# Mutating a Minibinder Against Beta-Glucosidase

Target, beta-glucosidase from Neognathae (possibly one domain of it): MENYTMEGRTYRYYGQEAPLYPFGYGLSYTTFQYRDLVLSPPALPVCANLSVSVVLENTGQRDGEEVVQLYLRWEQSSVPVPRWQLVAFRRVAVLAGRETKLSFQVVAEQRAIWAQDWHLEPGTFTLFVGGQQPGQQMRVPSEVLSARFTVTGAARPLRGC

Starting binder, an 89-residue minibinder: GIFIFNLLQFEVNGKMYSVMMEYDEDDEWVQVHVFDEDGDEHDIDIEDVKVYREDDELVVKIKLDDPDGNYIEIRIDEDEGKPIIKIFR

Here is the predicted structure of the unmutated complex.
């Protein structure tokens, strides 16, 4: 792929009119439901990866695609971090009335923070799974599942993993 | 195909901003948007965006025109849909 430099600055202004579609929300001619979100293990050492499984069901009358999105939230951090950070996405086709089980890995590097170097810390995190970002600021209510996990042990540099 | 999703939400001077990305992997273009939650005008602009591939990852670097001079590096393994997002200060 070639390098791109975007000309100018691109902004969406929320204060005058709502966007036609919420951020993270795809157009679909069907409806989807998430259930059975499982984090494994729910407590893991700082260098370990998290396994995530979830069931995605097409609850409507038409075949459709969903862009499944996983977001991470630090519940505490020693330095400023994003409130929400995308950690996985996948376009998934599901036939009308059918369901599929999805699996994702959230790797330790995705929890890294900058504190003089890239660093991993213990603490509590929330993982969100859905077809849109977690629903503050959205005109459409969020249909995002969430679950917490803990990271245990001593803080350490990312390179030591 | 085309992906449209938020990458992250971050705080500057007590206000929250979201970075959204539109990516057309077939046409190999990217658009990046920065929005606040209130619709108020703010001094945060995108100063520069660079997009390229390295080692089968899509790399997007976003330089913010904010007081701290932050930039965001996003690396996406497109086959796994796994973004690594780092904010440099």
């Amino acid at each position: 792929m070639e390098n791109y430099t975007m000309e100018g600055r691109t902004y969406r202004y929320y204060g005058q009119e709502a966007p036609l579609y919420p951020f993270g929300y795809g157009l679909s001619y069907t409806t989807f439901q998430y259930r059975d979100l499982v984090l494994s293990p729910p407590a893991l050492p700082v260098c370990a990866n998290l396994s995530v499984s979830v069931v995605l069901e097409n609850t409507g009358q038409r075949d459709g695609e969903e862009v499944v999105q996983l977001y991470l939230r630090w519940e505490q951090s020693s330095v400023p971090v994003p409130r929400w950070q995308l950690v996985a996405f996948r376009r998934v086709a599901v036939l009308a009335g059918r369901e599929t089980k999805l699996s994702f890995q959230v790797v330790a590097e995705q929890r890294a923070i900058w504190a003089q170097d890239w660093h991993l810390e213990p603490g509590t995190f929330t993982l969100f799974v859905g077809g849109q970002q977690p629903g503050q600021q959205m005109r459409v209510p969020s249909e995002v599942l969430s679950a917490r996990f803990t990271v245990t042990g001593a803080a350490r540099p990312l390179r030591g993993c | 195909g085309i992906f449209i999703f938020n990458l992250l939400q971050f705080e500057v001077n007590g206000k929250m901003y979201s970075v959204m990305m539109e990516y057309d992997e077939d046409d190999e273009w990217v658009q990046v948007h920065v929005f606040d939650e209130d619709g108020d005008e703010h001094d945060i602009d995108i100063e520069d965006v660079k997009v390229y591939r390295e080692d089968d990852e899509l790399v997007v670097k976003i330089k913010l025109d904010d007081p701290d001079g932050n930039y965001i590096e996003i690396r996406i393994d497109e086959d796994e849909g796994k973004p690594i997002i780092k904010i440099f200060r």

Every structure and every effect described here is computed, from predicted complexes judged at their binding interface; none of it is measured.

## E37P/D48E/I84K

Problem: This triple mutant changes three separate places on the binder. E37→P falls in a loop and D48→E in strand 4, and neither original residue has a steady contact with the target. I84→K is in strand 7, where the isoleucine rests against the target's E109 and Q110. Can a lysine work beside that glutamate?

Solution: The mutant is predicted to be strongly deleterious, and the starting design remains the incumbent. The model finds no binding arrangement it can trust, so there are no new contacts to interpret. A positive lysine near a negative E109 sounds favorable on paper, but that idea doesn't rescue this combination. With three mutations made at once, the blame can't be assigned to any one of them.

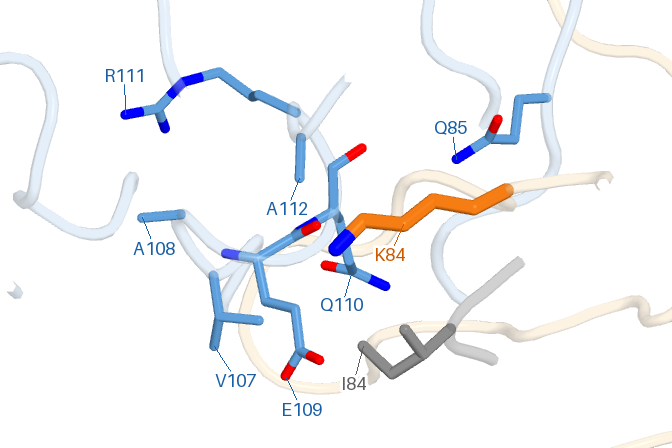
I84K laid onto the earlier design's pose, with the old side chain in gray, the new one in orange and target residues including E109 and Q110 in blue. Only one of the repeated predictions is pictured each time, with dashes for its possible hydrogen bonds; the text goes by what most predictions agree on, which may be fewer bonds.

## L7I/L8Q/F35W

Problem: Two of these mutations are neighbors in strand 1. L7 pairs backbone to backbone with the target's L86, while the L8 side chain sits against the target's P82. The third, F35→W, is in strand 3 and starts without a steady target contact. What happens when L7→I changes the shape of a side chain, L8→Q brings in polarity and F35→W adds bulk?

Solution: This mutant falls far behind in the prediction, and the incumbent stays. Once again the modelled complex is too uncertain to read contacts from. Swapping a greasy leucine for a polar glutamine beside a proline is a plausible weakness, but the trial doesn't separate it from the other two changes.

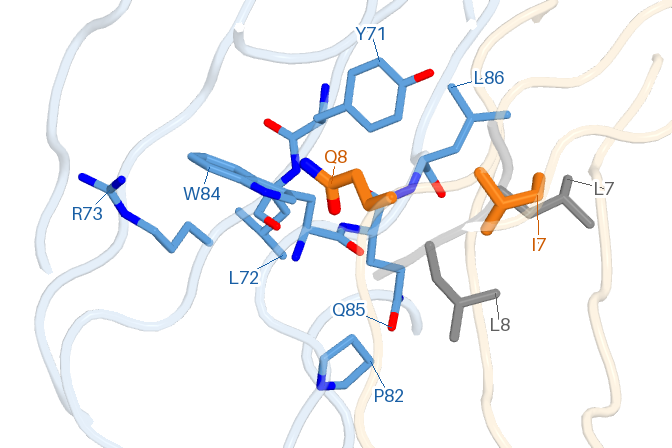
L7I and L8Q laid onto the earlier design's pose, near the target's P82, Q85 and L86.

## Q9E

Problem: Q9 sits in strand 1 of the binder. Its backbone pairs with the target's R83 and W84, its side chain lies against both residues, and it also has a hydrogen bond to W84. Q9→E keeps nearly the same size but adds a negative charge. Does the charge help here?

Solution: Q9→E is predicted to be beneficial, and it becomes the new incumbent. The backbone pairing and the contacts with R83 and W84 remain, and E9 now forms a salt bridge with R83. The likely reason is simple charge matching: a negative side chain suits the target's positive arginine better than a neutral one.

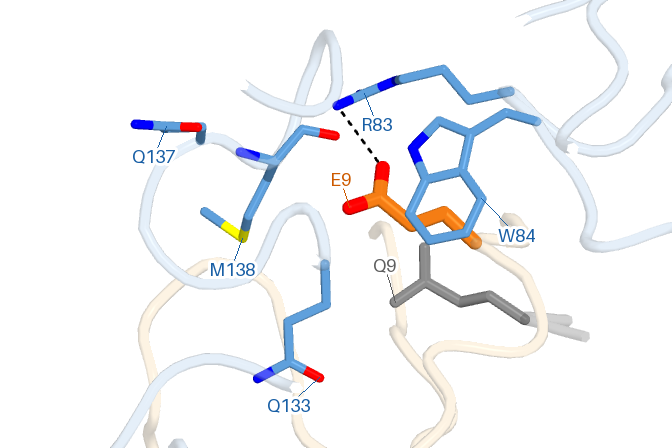
Q9E beside the target's R83 and W84.

## F3L/V51I/K82R

Problem: Three mutations are now added to the E9 design. F3, in strand 1, lies against the target's V67, F89 and R91. V51, in strand 4, only grazes the target's Y13. K82, in strand 7, rests on the target's V107. The replacements F3→L, V51→I and K82→R all keep the general character of the side chain. Is there anything to gain from such conservative changes?

Solution: The triple mutant comes out ahead in the prediction and is carried forward as the incumbent. L3 keeps the same three neighbors as F3. I51 now reaches Y11, R12 and Y13, and R82 touches Q110 as well as V107. The binder also settles into a slightly different position. The wider contact made by I51 and R82 may explain the gain, though this trial can't divide the credit among the three.

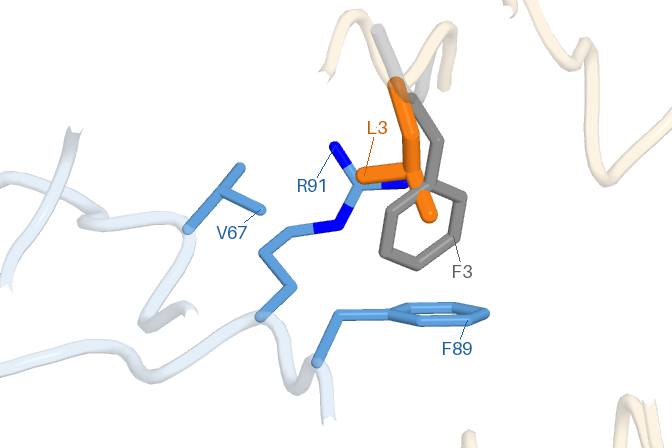
F3L against the target's V67, F89 and R91.

## K86F

Problem: K86 is in strand 7. It lies against the target's E109 and W118 and forms a salt bridge with E109. K86→F gives up the charge for an aromatic ring. Could a ring beside W118 be worth more than the charge pair?

Solution: In the prediction it isn't: K86→F is strongly deleterious, and the incumbent stays. F86 makes only slight contact with W118, and the salt bridge is gone. The pose shifts too, costing the contact between the binder's I84 and the target's Q110, and the hydrogen bond from the backbone of R89 to W114. Losing the positive partner for E109 is the likely root of the trouble.

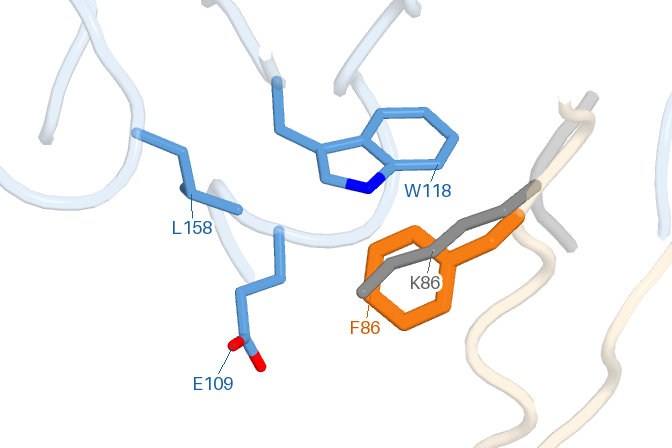
K86F near the target's E109 and W118.

## I4R

Problem: I4, in strand 1, brushes the target's Y25 and does little else there. I4→R replaces a greasy side chain with a long, positively charged one. Does this position care?

Solution: I4→R is predicted to be neutral, so the incumbent is unchanged. R4 makes only light contact with the target's L27 and Q69, exchanging one weak touch for another. A residue with so little contact at the interface probably has little to lose.

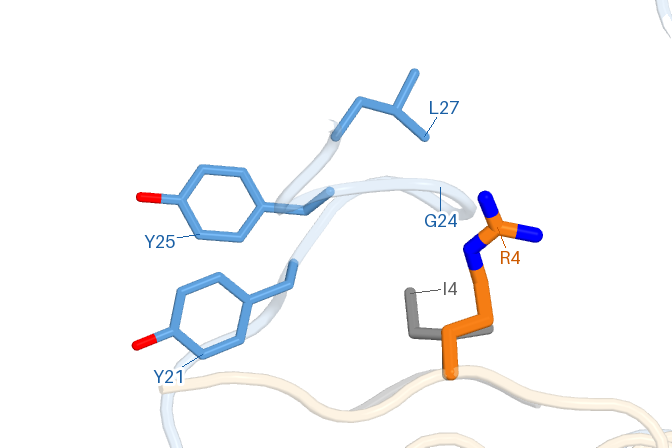
I4R near the target's Y25 and L27.

## I4V/K86F/F88W

Problem: Here K86→F returns with two companions. I4→V trims the strand 1 residue that grazes the target's Y25. F88→W enlarges a strand 7 aromatic that rests on the target's W118. Can a bigger aromatic at 88 make room for a phenylalanine at 86?

Solution: The mutant is predicted to be deleterious, and the incumbent holds. There are real contacts to see: F86 now lies against W118, and W88 reaches both W114 and W118. Yet the salt bridge to E109 is missing, V4 has no steady contact, and I84 again loses Q110. More aromatic contact apparently doesn't make up for the lost charge pair, although I4→V and F88→W are not tested alone.

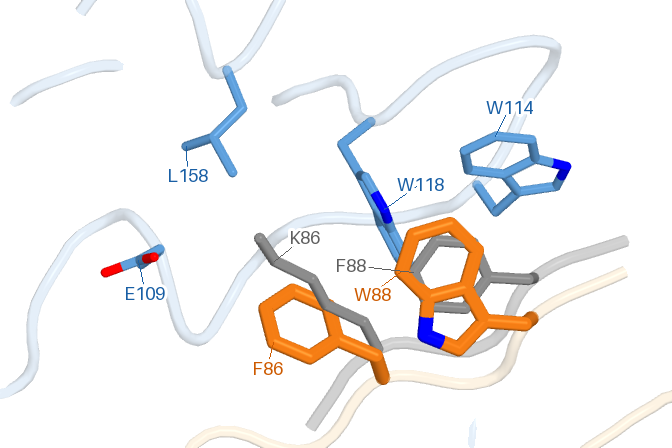
K86F and F88W beside the target's E109, W114 and W118.

## E22Q

Problem: E22 is in strand 2, where it lightly touches the target's Y21. E22→Q removes the negative charge but keeps the length. Would a neutral side chain engage this loop better?

Solution: The contacts improve, but the prediction hardly moves: E22→Q is neutral, and the incumbent stays. The Q22 side chain hydrogen-bonds to the backbone of the target's L20 and Y21 and rests on Y21. Elsewhere, the binder's Q31 gains contact with L20, and R89 with W114. Nothing in these contacts explains why they bring no predicted benefit. It is a useful warning that a longer contact list is not automatically a better design.

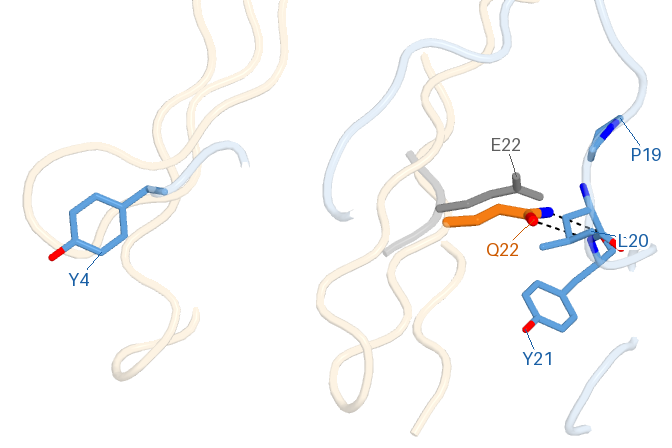
E22Q near the target's L20 and Y21.

## F5N/M16Q/F88L

Problem: All three mutations touch hydrophobic contacts. F5, in strand 1, sits against the target's Q69, L86 and F89. M16, in strand 2, lies on R83, and F88, in strand 7, on W118. F5→N and M16→Q bring in polarity, while F88→L stays greasy but loses its ring. How much of this can the interface spare?

Solution: Very little, it seems, as the mutant falls far behind in the prediction and is not carried forward. N5 keeps none of the old side-chain contacts, offering only a backbone hydrogen bond to Y71. Q16 just grazes R83, while L88 still rests on W118. The pose shifts, and L3 loses V67, F89 and R91, despite new contacts from G1, I2 and I4. Putting a polar residue where F5 met a greasy patch is a likely contributor, but the three effects can't be separated.

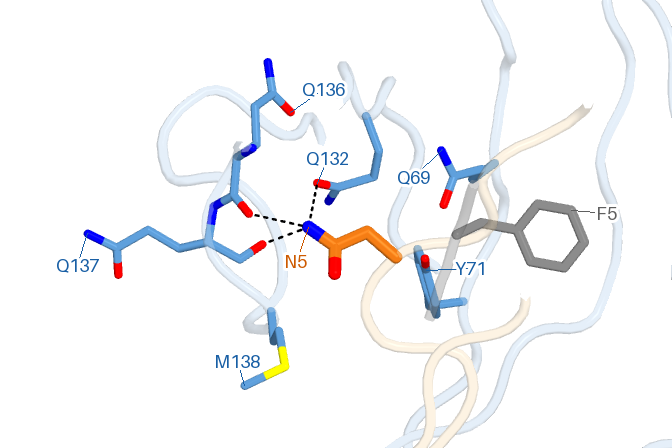
F5N, with the old binder laid onto the new pose, near the target's Q69 and Y71.

## V49L/R53V/G81N

Problem: V49 and R53 are in strand 4, where V49 rests on the target's Y11 and R53 lightly touches Y13. G81, in strand 7, pairs backbone to backbone with F89. The mutations are V49→L, R53→V and G81→N. Does adding a side chain at 81 help if the backbone pairing survives?

Solution: This mutant is predicted to be deleterious, leaving the incumbent in place. N81 does keep its pairing with F89, and its side chain now lies against that residue. But L49 and V53 have no steady contact, and the pose moves. The weakened strand 4 contact near Y11 and Y13 may matter more than the gain at 81, though the trial can't prove it.

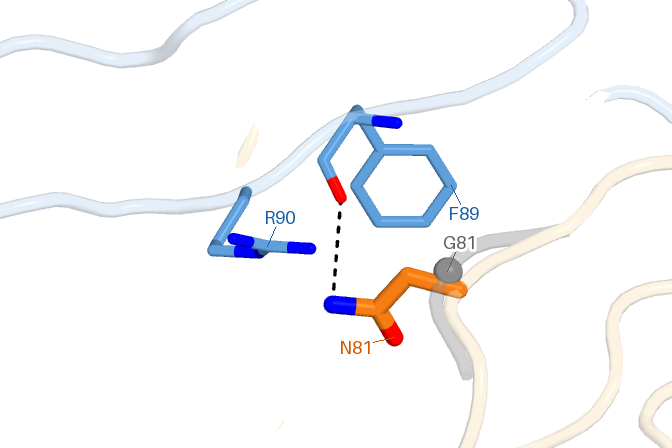
G81N beside the target's F89.

## L7A

Problem: L7 pairs with the target's L86 through its backbone, and its side chain has no recorded contact with the target. L7→A should therefore leave the visible interface alone. Is the leucine side chain dispensable?

Solution: Apparently not: L7→A comes out behind in the prediction, and the incumbent stays. A7 keeps the backbone pairing with L86, so the target contacts don't explain the loss. One possibility is that the larger greasy side chain supports the binder's own structure, but that is only an inference.

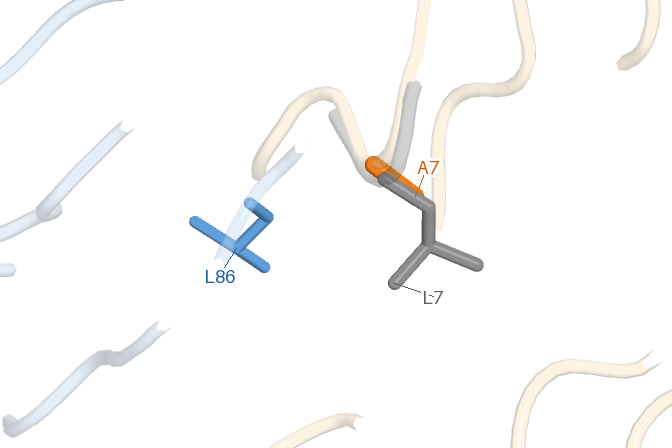
L7A at the target's L86.

## D27N/R82Q/R89K

Problem: D27, in a loop, makes a backbone hydrogen bond to the target's Q16. R82, in strand 7, lies against V107 and Q110. R89, in the loop after strand 7, rests on P80, reaches the P80 backbone with a side-chain hydrogen bond, and makes a backbone hydrogen bond to W114. Can D27→N, R82→Q and R89→K, all polar replacements, preserve this network?

Solution: The mutant is predicted to be strongly deleterious, and it is set aside. Q82 does well on contacts, keeping V107 and Q110 and adding a side-chain hydrogen bond to the backbone of Q105. But N27 has no steady contact, K89 only brushes W114, and L3 loses R91 as the pose shifts. The lost contacts at the two loop positions are a reasonable suspect, not a proven cause.

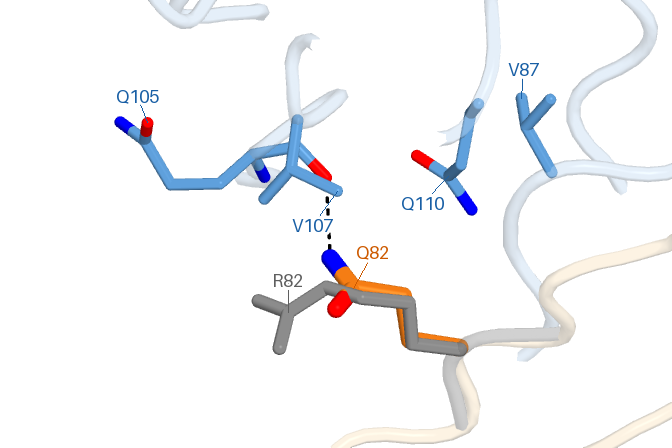
R82Q near the target's Q105, V107 and Q110.

## R82K

Problem: This mutant changes position 82 alone. R82 touches the target's V107 and Q110, and R82→K keeps the positive charge on a different side chain. Is charge all that matters here?

Solution: No, according to the prediction, which finds R82→K strongly deleterious; the incumbent keeps its arginine. K82 still rests on V107 but loses Q110. Since both side chains are positive, the arginine's broader contact is the likelier advantage. The result also suggests that K82→R contributes to the earlier gain of F3L/V51I/K82R.

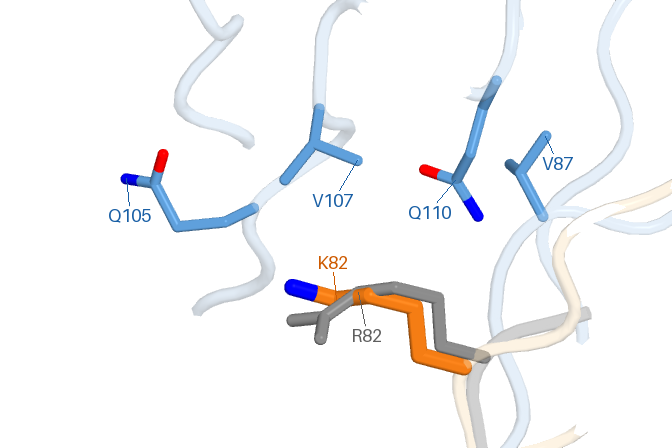
R82K near the target's V107 and Q110.

## E9D/F35P/R82L

Problem: E9→D shortens the acid that pairs with the target's R83 and W84 and forms the salt bridge with R83. F35→P puts a proline in strand 3, at a residue without steady target contact. R82→L removes the positive charge beside V107 and Q110. Can a shorter acid and a greasy side chain do the same jobs?

Solution: The mutant lands far behind in the prediction, so the incumbent stays. D9 keeps its salt bridge with R83 but loses the backbone pairing with W84. L82 makes only faint contact with V87, V107 and Q110. The pose shifts, L3 loses V67 and F89, and L8 loses Q85. Proline fits poorly within a strand because it lacks a backbone hydrogen to share, so F35→P may add to the damage, but no single mutation can be blamed.

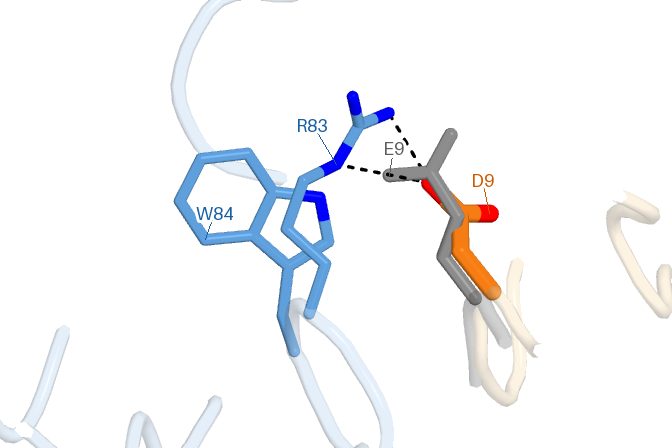
E9D beside the target's R83 and W84.

## G39H

Problem: G39 lies in a loop and has no steady contact with the target. G39→H adds a sizeable side chain. Can it win a useful new contact at the edge?

Solution: It wins a contact but no clear advantage: G39→H is predicted to be neutral, and the incumbent is kept. H39 rests on the target's G15, and the pose shifts a little. One added contact with a glycine, which has no side chain to offer, probably counts for little.

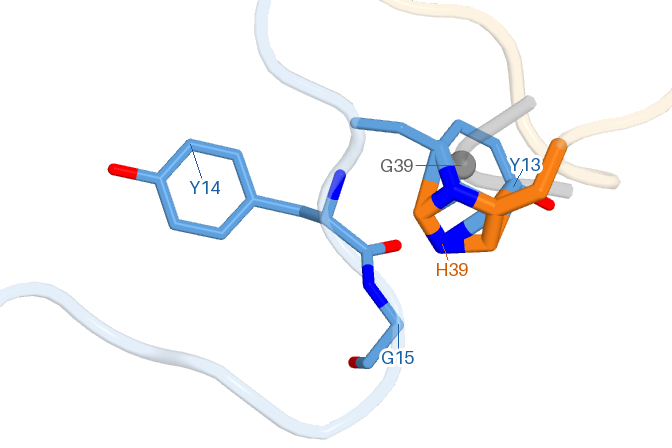
G39H, with the old binder laid onto the new pose, near the target's Y14 and G15.

## The best design

The last incumbent is the overall best: the starting binder with F3L, Q9E, V51I and K82R. It is predicted to be far better than the start.

Final binder: GILIFNLLEFEVNGKMYSVMMEYDEDDEWVQVHVFDEDGDEHDIDIEDVKIYREDDELVVKIKLDDPDGNYIEIRIDEDEGRPIIKIFR

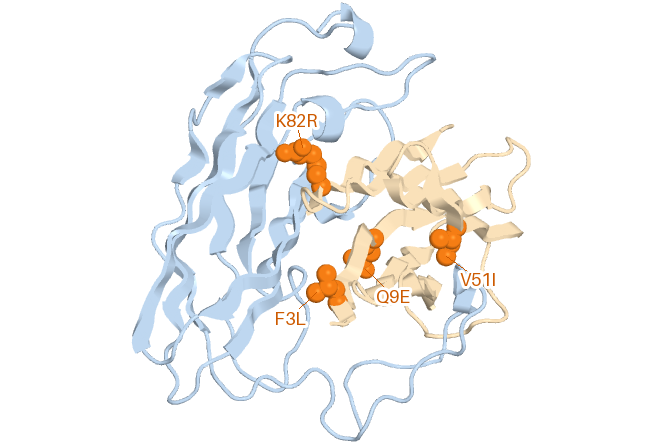
The whole final complex, with the target in pale blue, the binder in pale orange and the side chains that differ from the start as orange spheres.

## What beta-glucosidase wants from a binder

The predictions favor a binder that matches charge at two points. Position 9 wants a glutamate facing the target's R83, the clearest single gain. Position 86 wants a lysine facing E109: both mutants with phenylalanine there fall behind, even when the ring finds W118.

Position 82 favors arginine, which touches V107 and Q110. Lysine alone is much worse there, while glutamine and leucine fail only in company, so the case against them is weaker.

Strand 1 appears to need greasy side chains. Leucine at 7 is better than alanine even though its side chain shows no target contact. Leucine at 3 works well in the best design, and phenylalanine at 5 and leucine at 8 look worth keeping, but none of these three is tested alone. The same caution applies to isoleucine at 51, which reaches Y11, R12 and Y13, and to R89 near P80 and W114.

Positions 4, 22 and 39 are more forgiving, since I4R, E22Q and G39H each leave the prediction about where it was. What to avoid is trading away a charge pair for aromatic contact, assuming that lysine can stand in for arginine, or counting new contacts as proof of a better binder.